# Shaping a nanobody interface against BbsC

The target is BbsC, a bacterial 2-[hydroxy(phenyl)methyl]-succinyl-CoA dehydrogenase. The site is formed mostly by loops and helices, with aromatic and aliphatic side chains set among many polar and charged ones. The binder is a nanobody of 124 residues with three binding loops, CDR1, CDR2 and CDR3.

Target sequence: MGSFKDRVVLIESVGDDIAYAIARKVASKGAKLALFDIDGKNTSDIVARLKEDGIEALGVTGDPADCTGVKQAIGVIMEKYGKIDVLINNSDYFVENDIVETKAQGWYQGAKNNIDPAFFLCREVIPIMRKQSYGRIVNIGSIEYLGLPQTSVYSAAKSSMLGFTRSLALETANDKITVNWVVKGTIHKSNMSQEQEEKMAAKIPVQKLGTPEDVAGAVTFFAADTSKFITGQTFFVCGGKSLSFSMSI

Starting binder sequence: QVQLQESGGGLVQAGGSLKLSCTASGLTRGANRMGWFRQIARKKREFVASIAVFSTRTNYLDSVKGRFIISRDDAKNTLYLQMNSLKPEDTAVYYCAATIYYGGSTRGDRTTYWGQGTQVTVSS

Computed backbone of the complex, before any changes:
């Protein structure tokens, strides 16, 4: 009866509440979880938190921005579950920068942290999904891909996911694989002050910050069997904030 | 596990110089900013200097500007504080700090890690 019964859902970057909300939502619908993060504390914490909810999950620690690390992690997941039906790419490593103060390595580090995980994971997982004749890839982006001052490194990295998502969607369309992009706006975090929250909410048409559950709802919609005709799409979860930008966007 | 280790403290005469070092380990994706704080006896810990990682951007406490130079070896993940023209008022325990931002652009998921501190004593 669960819409994700017997589905193996791989989530990369699991140190935030968005990853937890996704994991909990798909597991409540019957999914098996593989949770991959560079930081062993993040994997241990989310596995323990899910266990308190009665949810078992496989935690895997490794560097998703490293080709060898990704191959090893996929090997562990395949040994445990024998398949990967859903890939959620959740890397989101904010960096603030001034263009002339940024060293060249800062540019490359921004790309490594924010782009490379999705690239390496898609490269390893798509062949698996092709053999299965089933796949769902959901990339999670951020509205700052449209540009803000002092974020040229971050915004460039996030915007790259538009072309990446669309290209892979076309490339895999005949394989029963969909590839979509969920672009989050300003999402509530537990350590925000009430004053900070109110100030940010005032800039959003719905007058509220989003929640991790708002993002998880969209992600699970694209990850479901019923979304088989939806691919290559950009979907904003932003409370209308994206409409503050150009109509061409 | 993130660990910060300071070194280079000690006793120095007024007008002298010291160079503090801080080596960071366990920073899997690196810090966004690193910095130095100090605690003068019976006072609150105060900011001294910071540097954005992979950046030339630095900030200084006004009273140390021009005398202290913060720098970082990006390859070794090591933070330095060159302290020149030292005054007795600079006597303090100096702490290294590293800040990591998780998640999106709101900076909401900030975590700061601290070292154990190194004593700097400036004699008159």
């Amino acid at each position: 009866m669960g819409s994700f019964k017997d589905r193996v859902v791989l989530i990369e970057s699991v140190g935030d509440d968005i990853a937890y909300a996704i994991a909990r939502k798909v597991a409540s619908k019957g999914a098996k979880l593989a949770l991959f993060d560079i930081d062993g504390k993040n994997t241990s914490d989310i596995v323990a938190r899910l266990k308190e909810d009665g949810i078992e999950a496989l935690g895997v620690t490794g560097d998703p921005a490293d080709c060898t690390g990704v191959k090893q992690a996929i090997g562990v997941i395949m040994e445990k579950y024998g398949k990967i039906d859903v890939l959620i790419n959740n890397s989101d490593y904010f960096v603030e920068n001034d263009i002339v103060e940024t060293k060249a390595q800062g540019w490359y580090q921004g790309a490594k942290n924010n782009i490379d995980p999705a690239f390496f994971l898609c490269r390893e997982v798509i062949p698996i999904m092709r053999k299965q004749s089933y796949g769902r890839i959901v990339n999670i982006g951020s509205i700052e891909y449209l540009g803000l001052p002092q974020t040229s490194v971050y915004s460039a990295a996030k915007s790259s996911m538009l072309g990446f998502t669309r290209s892979l969607a076309l490339e895999t369309a005949n394989d029963k694989i969909t590839v979509n992009w969920v672009v989050k706006g300003t999402i509530h975090k537990s350590n925000m002050s009430q004053e900070q929250e109110e100030k940010m909410a005032a800039k959003i048409p719905v007058q509220k910050l989003g929640t991790p559950e708002d993002v998880a709802g969209a992600v699970t919609f694209f990850a479901a069997d019923t979304s088989k005709f939806i691919t290559g799409q950009t979907f904003f979860v932003c409370g209308g904030k994206s409409l503050s930008f150009s109509m061409s966007i | 596990q993130v660990q910060l280790q300071e070194s280079g403290g000690g006793l120095v005469q007024a007008g002298g110089s010291l160079k503090l070092s801080c080596t960071a380990s366990g920073l899997t994706r690196g810090a966004n900013r690193m910095g130095w704080f100090r605690q003068i006896a019976r006072k609150k810990r105060e900011f001294v200097a910071s540097i954005a990682v992979f950046s030339t951007r630095t900030n200084y406490l006004d009273s140390v500007k021009g005398r202290f130079i913060i720098s970082r070896d990006d390859a070794k993940n090591t933070l330095y504080l060159q302290m020149n023209s030292l005054k007795p008022e600079d006597t303090a325990v100096y702490y290294c700090a590293a800040t990591i931002y998780y998640g999106g652009s709101t900076r909401g998921d900030r975590t700061t890690y601290w070292g154990q501190g190194t004593q700097v004593t400036v004699s008159s």

Residues are numbered sequentially along each chain, not by an antibody scheme. All structures and binding effects here are computed predictions, not experimental measurements. Each design is made from the best design so far, and a change is carried forward only if it improves the prediction.

## The CDR2 edge

The first design changes binder arginine 57 to glutamate. The arginine lies against target Glu101 and forms a salt bridge with it. The variant is predicted to bind far less tightly than the starting design, which is retained. No reliable structure of the complex emerges, but repulsion between the new carboxylate and target Glu101 is a plausible cause.

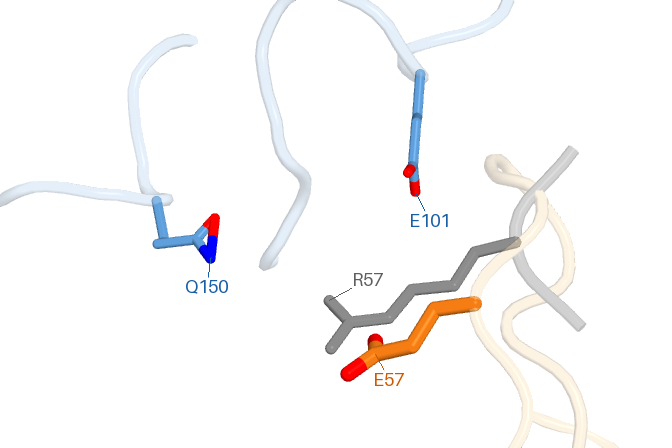
Arginine 57 to glutamate, with the old side chain gray, the new one orange, and target Glu101 and Gln150 blue. Throughout, dashed lines are the polar contacts of just the one model drawn; the text counts only contacts that most of the models share.

The next design changes binder phenylalanine 54 to glycine. The phenylalanine rests on target Gln105, Gly106 and Gln109, and shares a backbone hydrogen bond with target Lys103. Predicted binding deteriorates sharply, and the change is dropped. The binder cannot be placed with confidence, perhaps because glycine both removes a broad packing surface and loosens the loop.

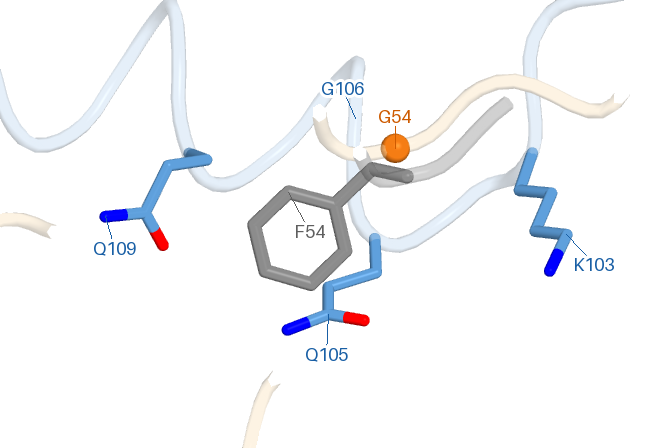
Phenylalanine 54 to glycine, with target Lys103, Gln105, Gly106 and Gln109.

## CDR3 and CDR1 around the target's aromatic loop

In CDR3, a design changes threonine 106 to serine, removing a methyl group from a residue that hydrogen-bonds to target Lys189. The change leaves predicted binding about where it was and is not kept. The serine bonds through its backbone to target Glu144, so one polar contact may simply replace another.

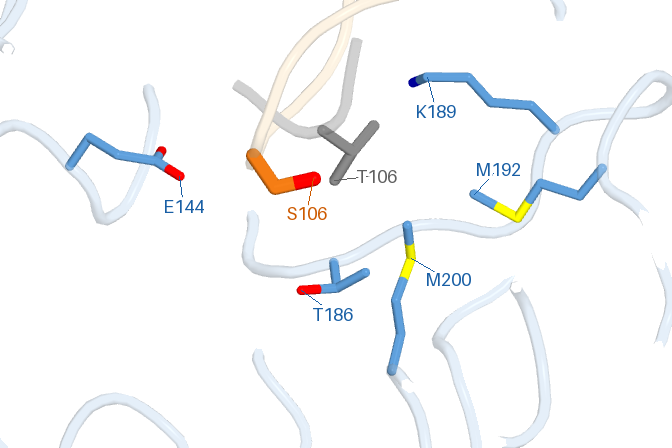
Threonine 106 to serine, with target Glu144, Lys189, Met192 and Met200.

Nearby, a design changes binder glycine 104 to glutamate. The glycine's backbone makes a hydrogen bond to target Asp92. The modelled complex is less tight than that of the best design so far, and glycine stays. The new arrangement is uncertain, though an acidic side chain may be both crowded and repelled so near an aspartate.

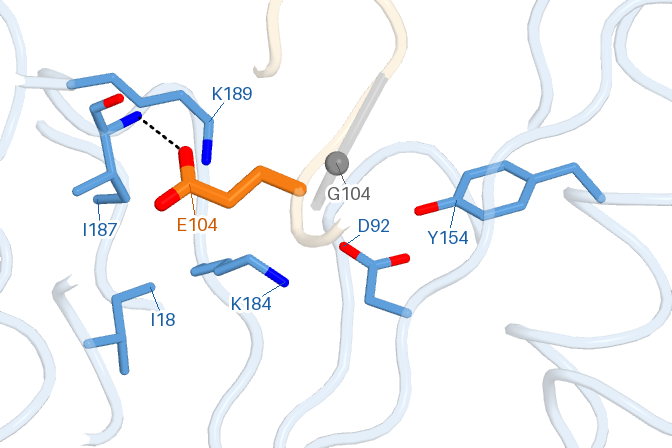
Glycine 104 to glutamate, with target Asp92, Tyr154, Lys184 and Lys189.

Another CDR3 design changes tyrosine 102 to arginine. The tyrosine only grazes target Asp39 and Lys189. Predicted binding improves, and this becomes the best design so far. The arginine lies against target Tyr93, and its backbone hydrogen-bonds to target Lys189. Binder Ser105 gains a backbone bond to target Glu144, while binder Arg29 loses a bond to target Asn113. Arginine's long chain and flat charged end suit an aromatic neighbor, which may explain the gain.

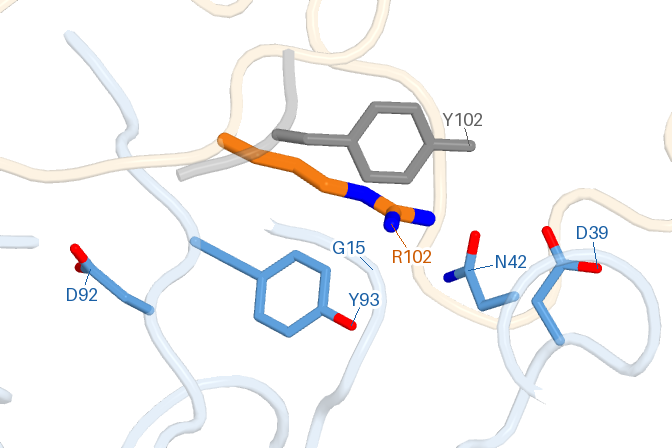
Tyrosine 102 to arginine, with target Gly15, Asp39, Asp92 and Tyr93.

In CDR1, a design changes glycine 30 to leucine. The glycine has no lasting contact with the target. Placed in the best design so far, the change shifts predicted binding favorably and is carried forward with Arg102. The leucine settles against target Tyr93 and Asn113.

Its neighbors also rearrange. Binder Leu27 now meets target Ile38 and Asp39, binder Thr28 leaves Ile38, and binder Arg29 trades Ile38 and Tyr93 for target Gln109. Covering the tyrosine ring with a nonpolar side chain probably helps, although the shifted loop may contribute too.

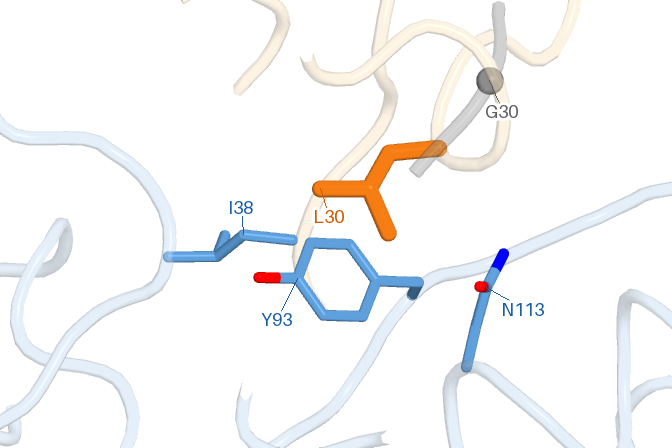
Glycine 30 to leucine, with target Ile38, Tyr93 and Asn113.

Back in CDR3, a design changes tyrosine 101 to glutamine. The tyrosine leans on target Phe94, and their backbones share a hydrogen bond. The variant is predicted to bind more tightly than the best design so far, so Gln101 joins Leu30 and Arg102 in the binder. Glutamine keeps both contacts. Elsewhere, the backbone of binder Gly104 gains a bond to target Tyr154, and binder Arg29 approaches the similarly charged target Lys112. These mixed effects do not clearly explain the improvement.

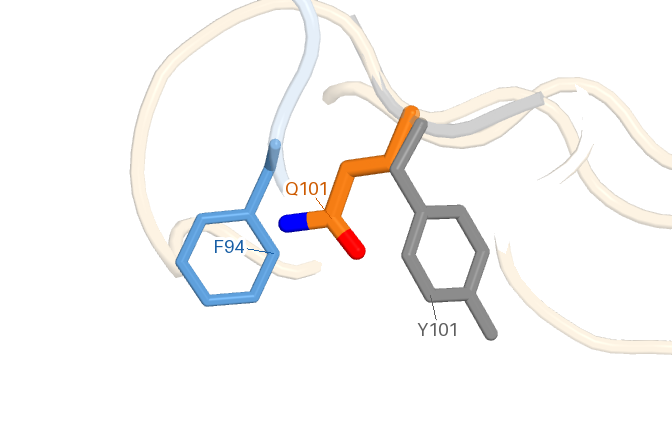
Tyrosine 101 to glutamine, with target Phe94.

## CDR2 and CDR3 beside the target's acidic residues

In CDR2, a design changes serine 55 to tyrosine. The serine hydrogen-bonds to the backbone of target Glu101. Computed binding deteriorates, and serine stays. The tyrosine instead lies against target Glu96 and Asn97. Among several other shifts, binder Thr56 gains a bond to target Glu101, while binder Arg57 stops packing against it. The ring's contacts apparently fail to repay the loss of a small, well-placed hydroxyl.

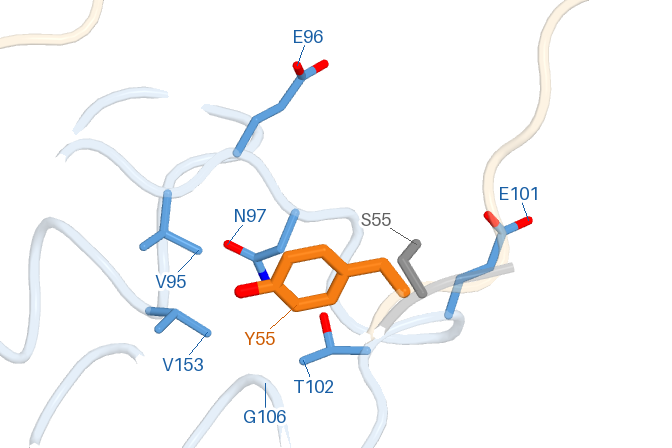
Serine 55 to tyrosine, with target Glu96, Asn97 and Glu101.

The next design changes binder arginine 57 to serine. In the best design so far, the arginine rests against target Glu101. The change leaves predicted binding about where it was and is not adopted. Serine hydrogen-bonds to the same glutamate. A positive charge thus seems dispensable here, which suggests that the earlier glutamate suffers mainly from its negative charge.

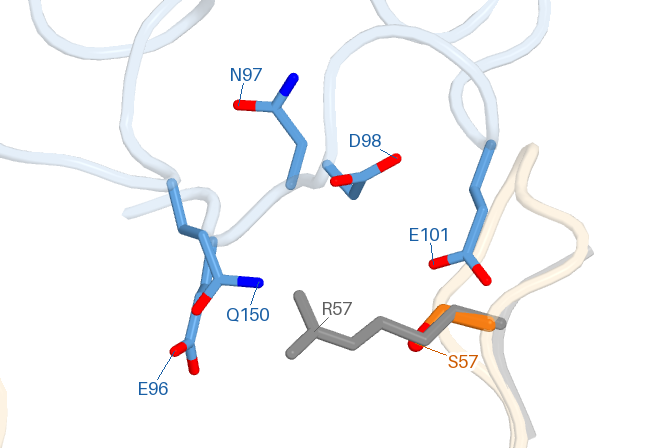
Arginine 57 to serine, with target Glu96, Asp98, Glu101 and Gln150.

In CDR3, a design changes serine 105 to threonine, at a position touching target Phe94. The variant is expected to bind about as tightly as the best design so far, and serine stays. Threonine preserves the contact and adds a backbone hydrogen bond to target Glu144. Its extra methyl group appears to fit without adding much.

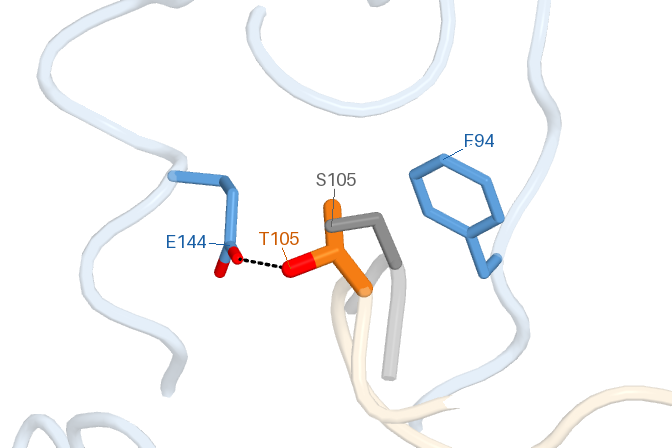
Serine 105 to threonine, with target Phe94 and Glu144.

In the same loop, a design changes glycine 103 to alanine. The glycine is hydrogen-bonded, backbone to backbone, with target Asp92. Predicted binding deteriorates, and the change is dropped. Alanine touches target Tyr93 but loses the Asp92 bond. Binder Gly104 and Thr106 also lose their respective contacts with target Tyr154 and Met192, although CDR2 gains hydrogen bonds. The likely cost is a less favorable seating of CDR3.

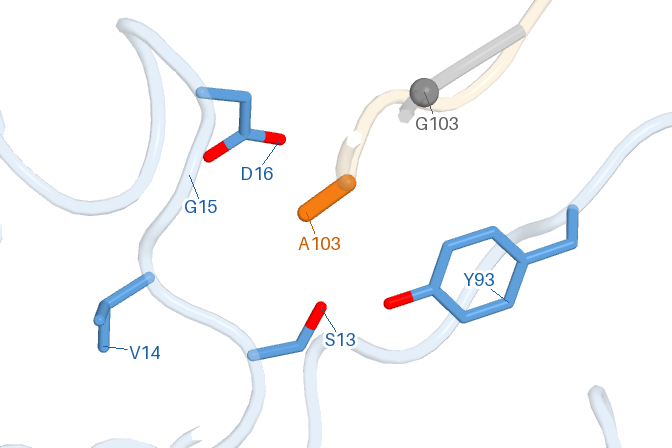
Glycine 103 to alanine, with the old binder overlaid on the new pose beside target Gly15, Asp16 and Tyr93.

Another design changes binder glycine 103 to tyrosine, starting from the same bond to target Asp92. This change shifts predicted binding unfavorably, and glycine stays. Tyrosine keeps the backbone bond, hydrogen-bonds to target Asp16, and presses against target Asp16, Ile18, Asp92 and Lys184. Binder Arg102 also gains a bond to the backbone of target Asn90. However, binder Thr106 parts from target Met192, and binder Gly108 loses its bond to target Asn191. These losses, or the cost of shielding charged groups from water, may outweigh the added contacts.

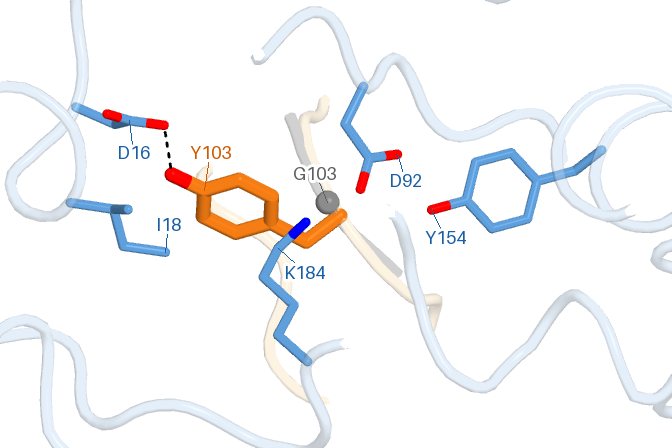
Glycine 103 to tyrosine, with target Asp16, Ile18, Asp92 and Lys184.

In CDR2, a design changes phenylalanine 54 to tyrosine, adding a hydroxyl to the ring that covers target Gln105, Gly106 and Gln109. The modelled complex is about as tight as that of the best design so far, and phenylalanine stays. Tyrosine preserves this packing and the backbone bond to target Lys103, though CDR3 contacts with target Tyr154 and Met192 lapse. The shared aromatic ring appears to be what matters.

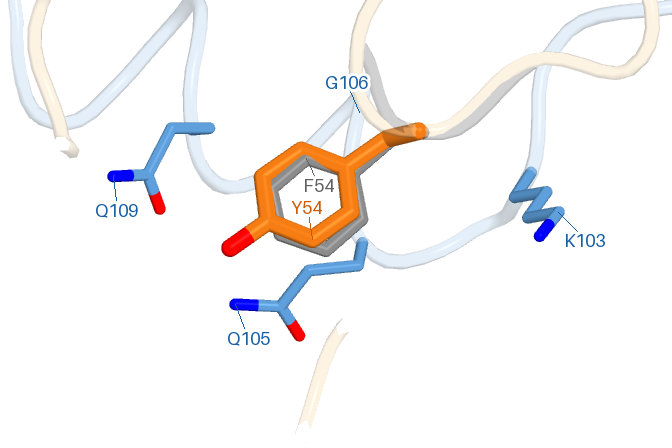
Phenylalanine 54 to tyrosine, with target Lys103, Gln105, Gly106 and Gln109.

In CDR3, a design changes aspartate 109 to serine. The aspartate lies against target Lys189. Predicted binding remains comparable, and the change is not kept. Serine scarcely reaches the lysine, and binder Gly104 loses its bond to target Tyr154. Despite the opposite charges, the aspartate's contact seems to contribute little.

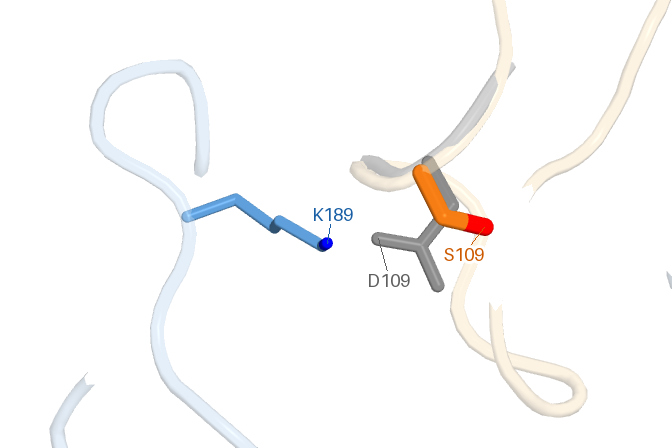
Aspartate 109 to serine, with target Lys189.

The next design changes binder phenylalanine 54 to leucine, replacing the ring over target Gln105, Gly106 and Gln109 with a branched side chain. The change shifts computed binding unfavorably and is dropped. Leucine still touches Gly106 but exchanges the glutamines for target Val95 and Val153, and the backbone bond to target Lys103 disappears. Binder residues 55 to 57 lose contacts with target Glu101, while CDR1 gains some with target Phe94 and Glu96. Hydrophobicity alone seems insufficient, and a flat ring probably holds CDR2 in position.

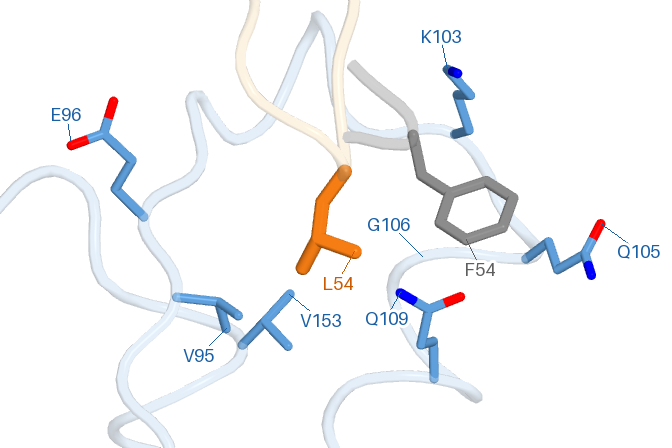
Phenylalanine 54 to leucine, with target Val95, Lys103, Gln105, Gly106, Gln109 and Val153.

In CDR3, a design changes glycine 103 to histidine, at the backbone contact with target Asp92. The variant is predicted to bind about as tightly as the best design so far, and glycine stays. Histidine keeps that bond, touches target Ile18, and both packs against and hydrogen-bonds to target Asp16 and Lys184. Binder Thr106 again parts from target Met192.

Size alone cannot explain this position, since histidine is tolerated and alanine is not. Histidine may break even because it preserves both the Asp92 bond lost with alanine and the Asn191 bond lost with tyrosine.

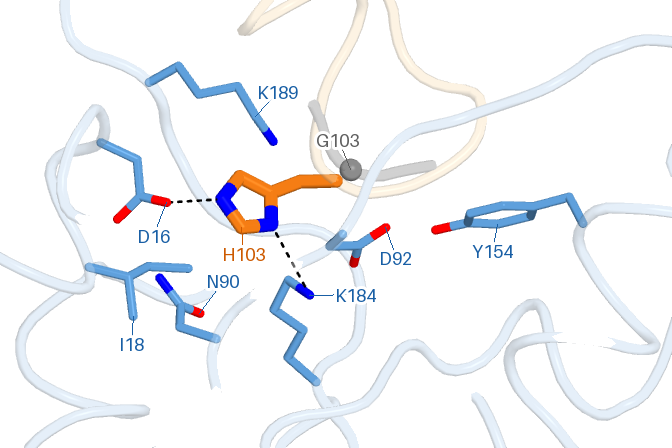
Glycine 103 to histidine, with target Asp16, Ile18, Asp92 and Lys184.

## The CDR1 edge

Here a design changes binder leucine 30 to glutamine. The leucine sits against target Tyr93 and Asn113. Predicted binding deteriorates, and leucine stays. Glutamine instead touches target Ile38 and hydrogen-bonds to Tyr93. Among other shifts, target Asp39 loses its bond to binder Gln1 and gains one to binder Tyr113. Since leucine outperforms both glycine and the similarly sized glutamine, nonpolar packing is probably what this position rewards.

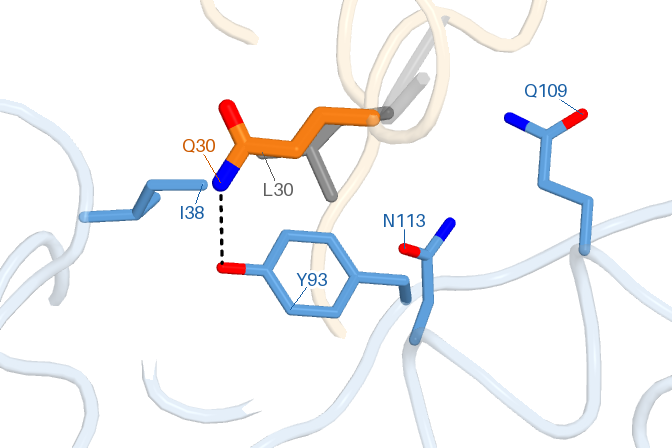
Leucine 30 to glutamine, with target Ile38, Tyr93, Gln109 and Asn113.

## The whole interface

The best design overall combines tyrosine 102 to arginine, glycine 30 to leucine and tyrosine 101 to glutamine. It is predicted to bind far better than the starting design, and its interface is modelled with confidence.

Final binder sequence: QVQLQESGGGLVQAGGSLKLSCTASGLTRLANRMGWFRQIARKKREFVASIAVFSTRTNYLDSVKGRFIISRDDAKNTLYLQMNSLKPEDTAVYYCAATIQRGGSTRGDRTTYWGQGTQVTVSS

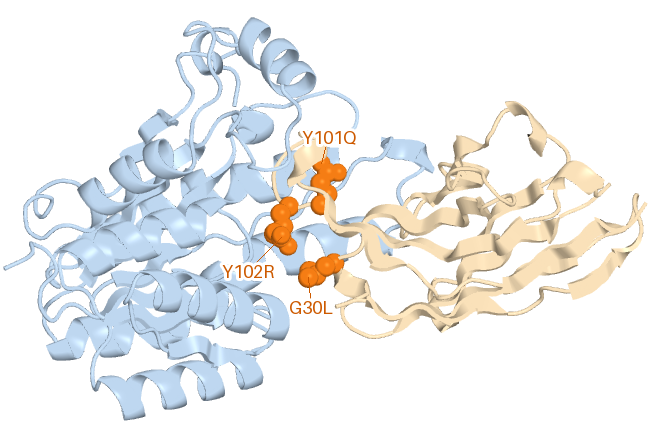
The final complex, with the target pale blue, the binder pale orange, and side chains that differ from the start as orange spheres.

The predictions favor a binder that surrounds the target's loop from Asp92 to Phe94. A nonpolar leucine at binder position 30 and an arginine at 102 join binder Ile100 against target Tyr93, and in the final model the arginine also bonds to the backbone of target Gly15. The backbones of binder residues 101 and 103 pair with those of target Phe94 and Asp92. Glutamine is preferred to tyrosine at 101, for unclear reasons, and glycine or histidine suits 103.

In CDR2, the predictions favor an aromatic ring at 54 over target Gln105, Gly106 and Gln109, with serine at 55 and either arginine or serine at 57 beside target Glu101. Binder positions 105, 106 and 109 tolerate the small polar replacements tried.

The changes to avoid most, by these predictions, are glutamate at binder position 57 and glycine at 54. Leucine at 54, tyrosine at 55, glutamine at 30, alanine or tyrosine at 103, and glutamate at 104 are also disfavored. Across this site, new side-chain contacts seem a poor trade for the backbone hydrogen bonds that seat the loops.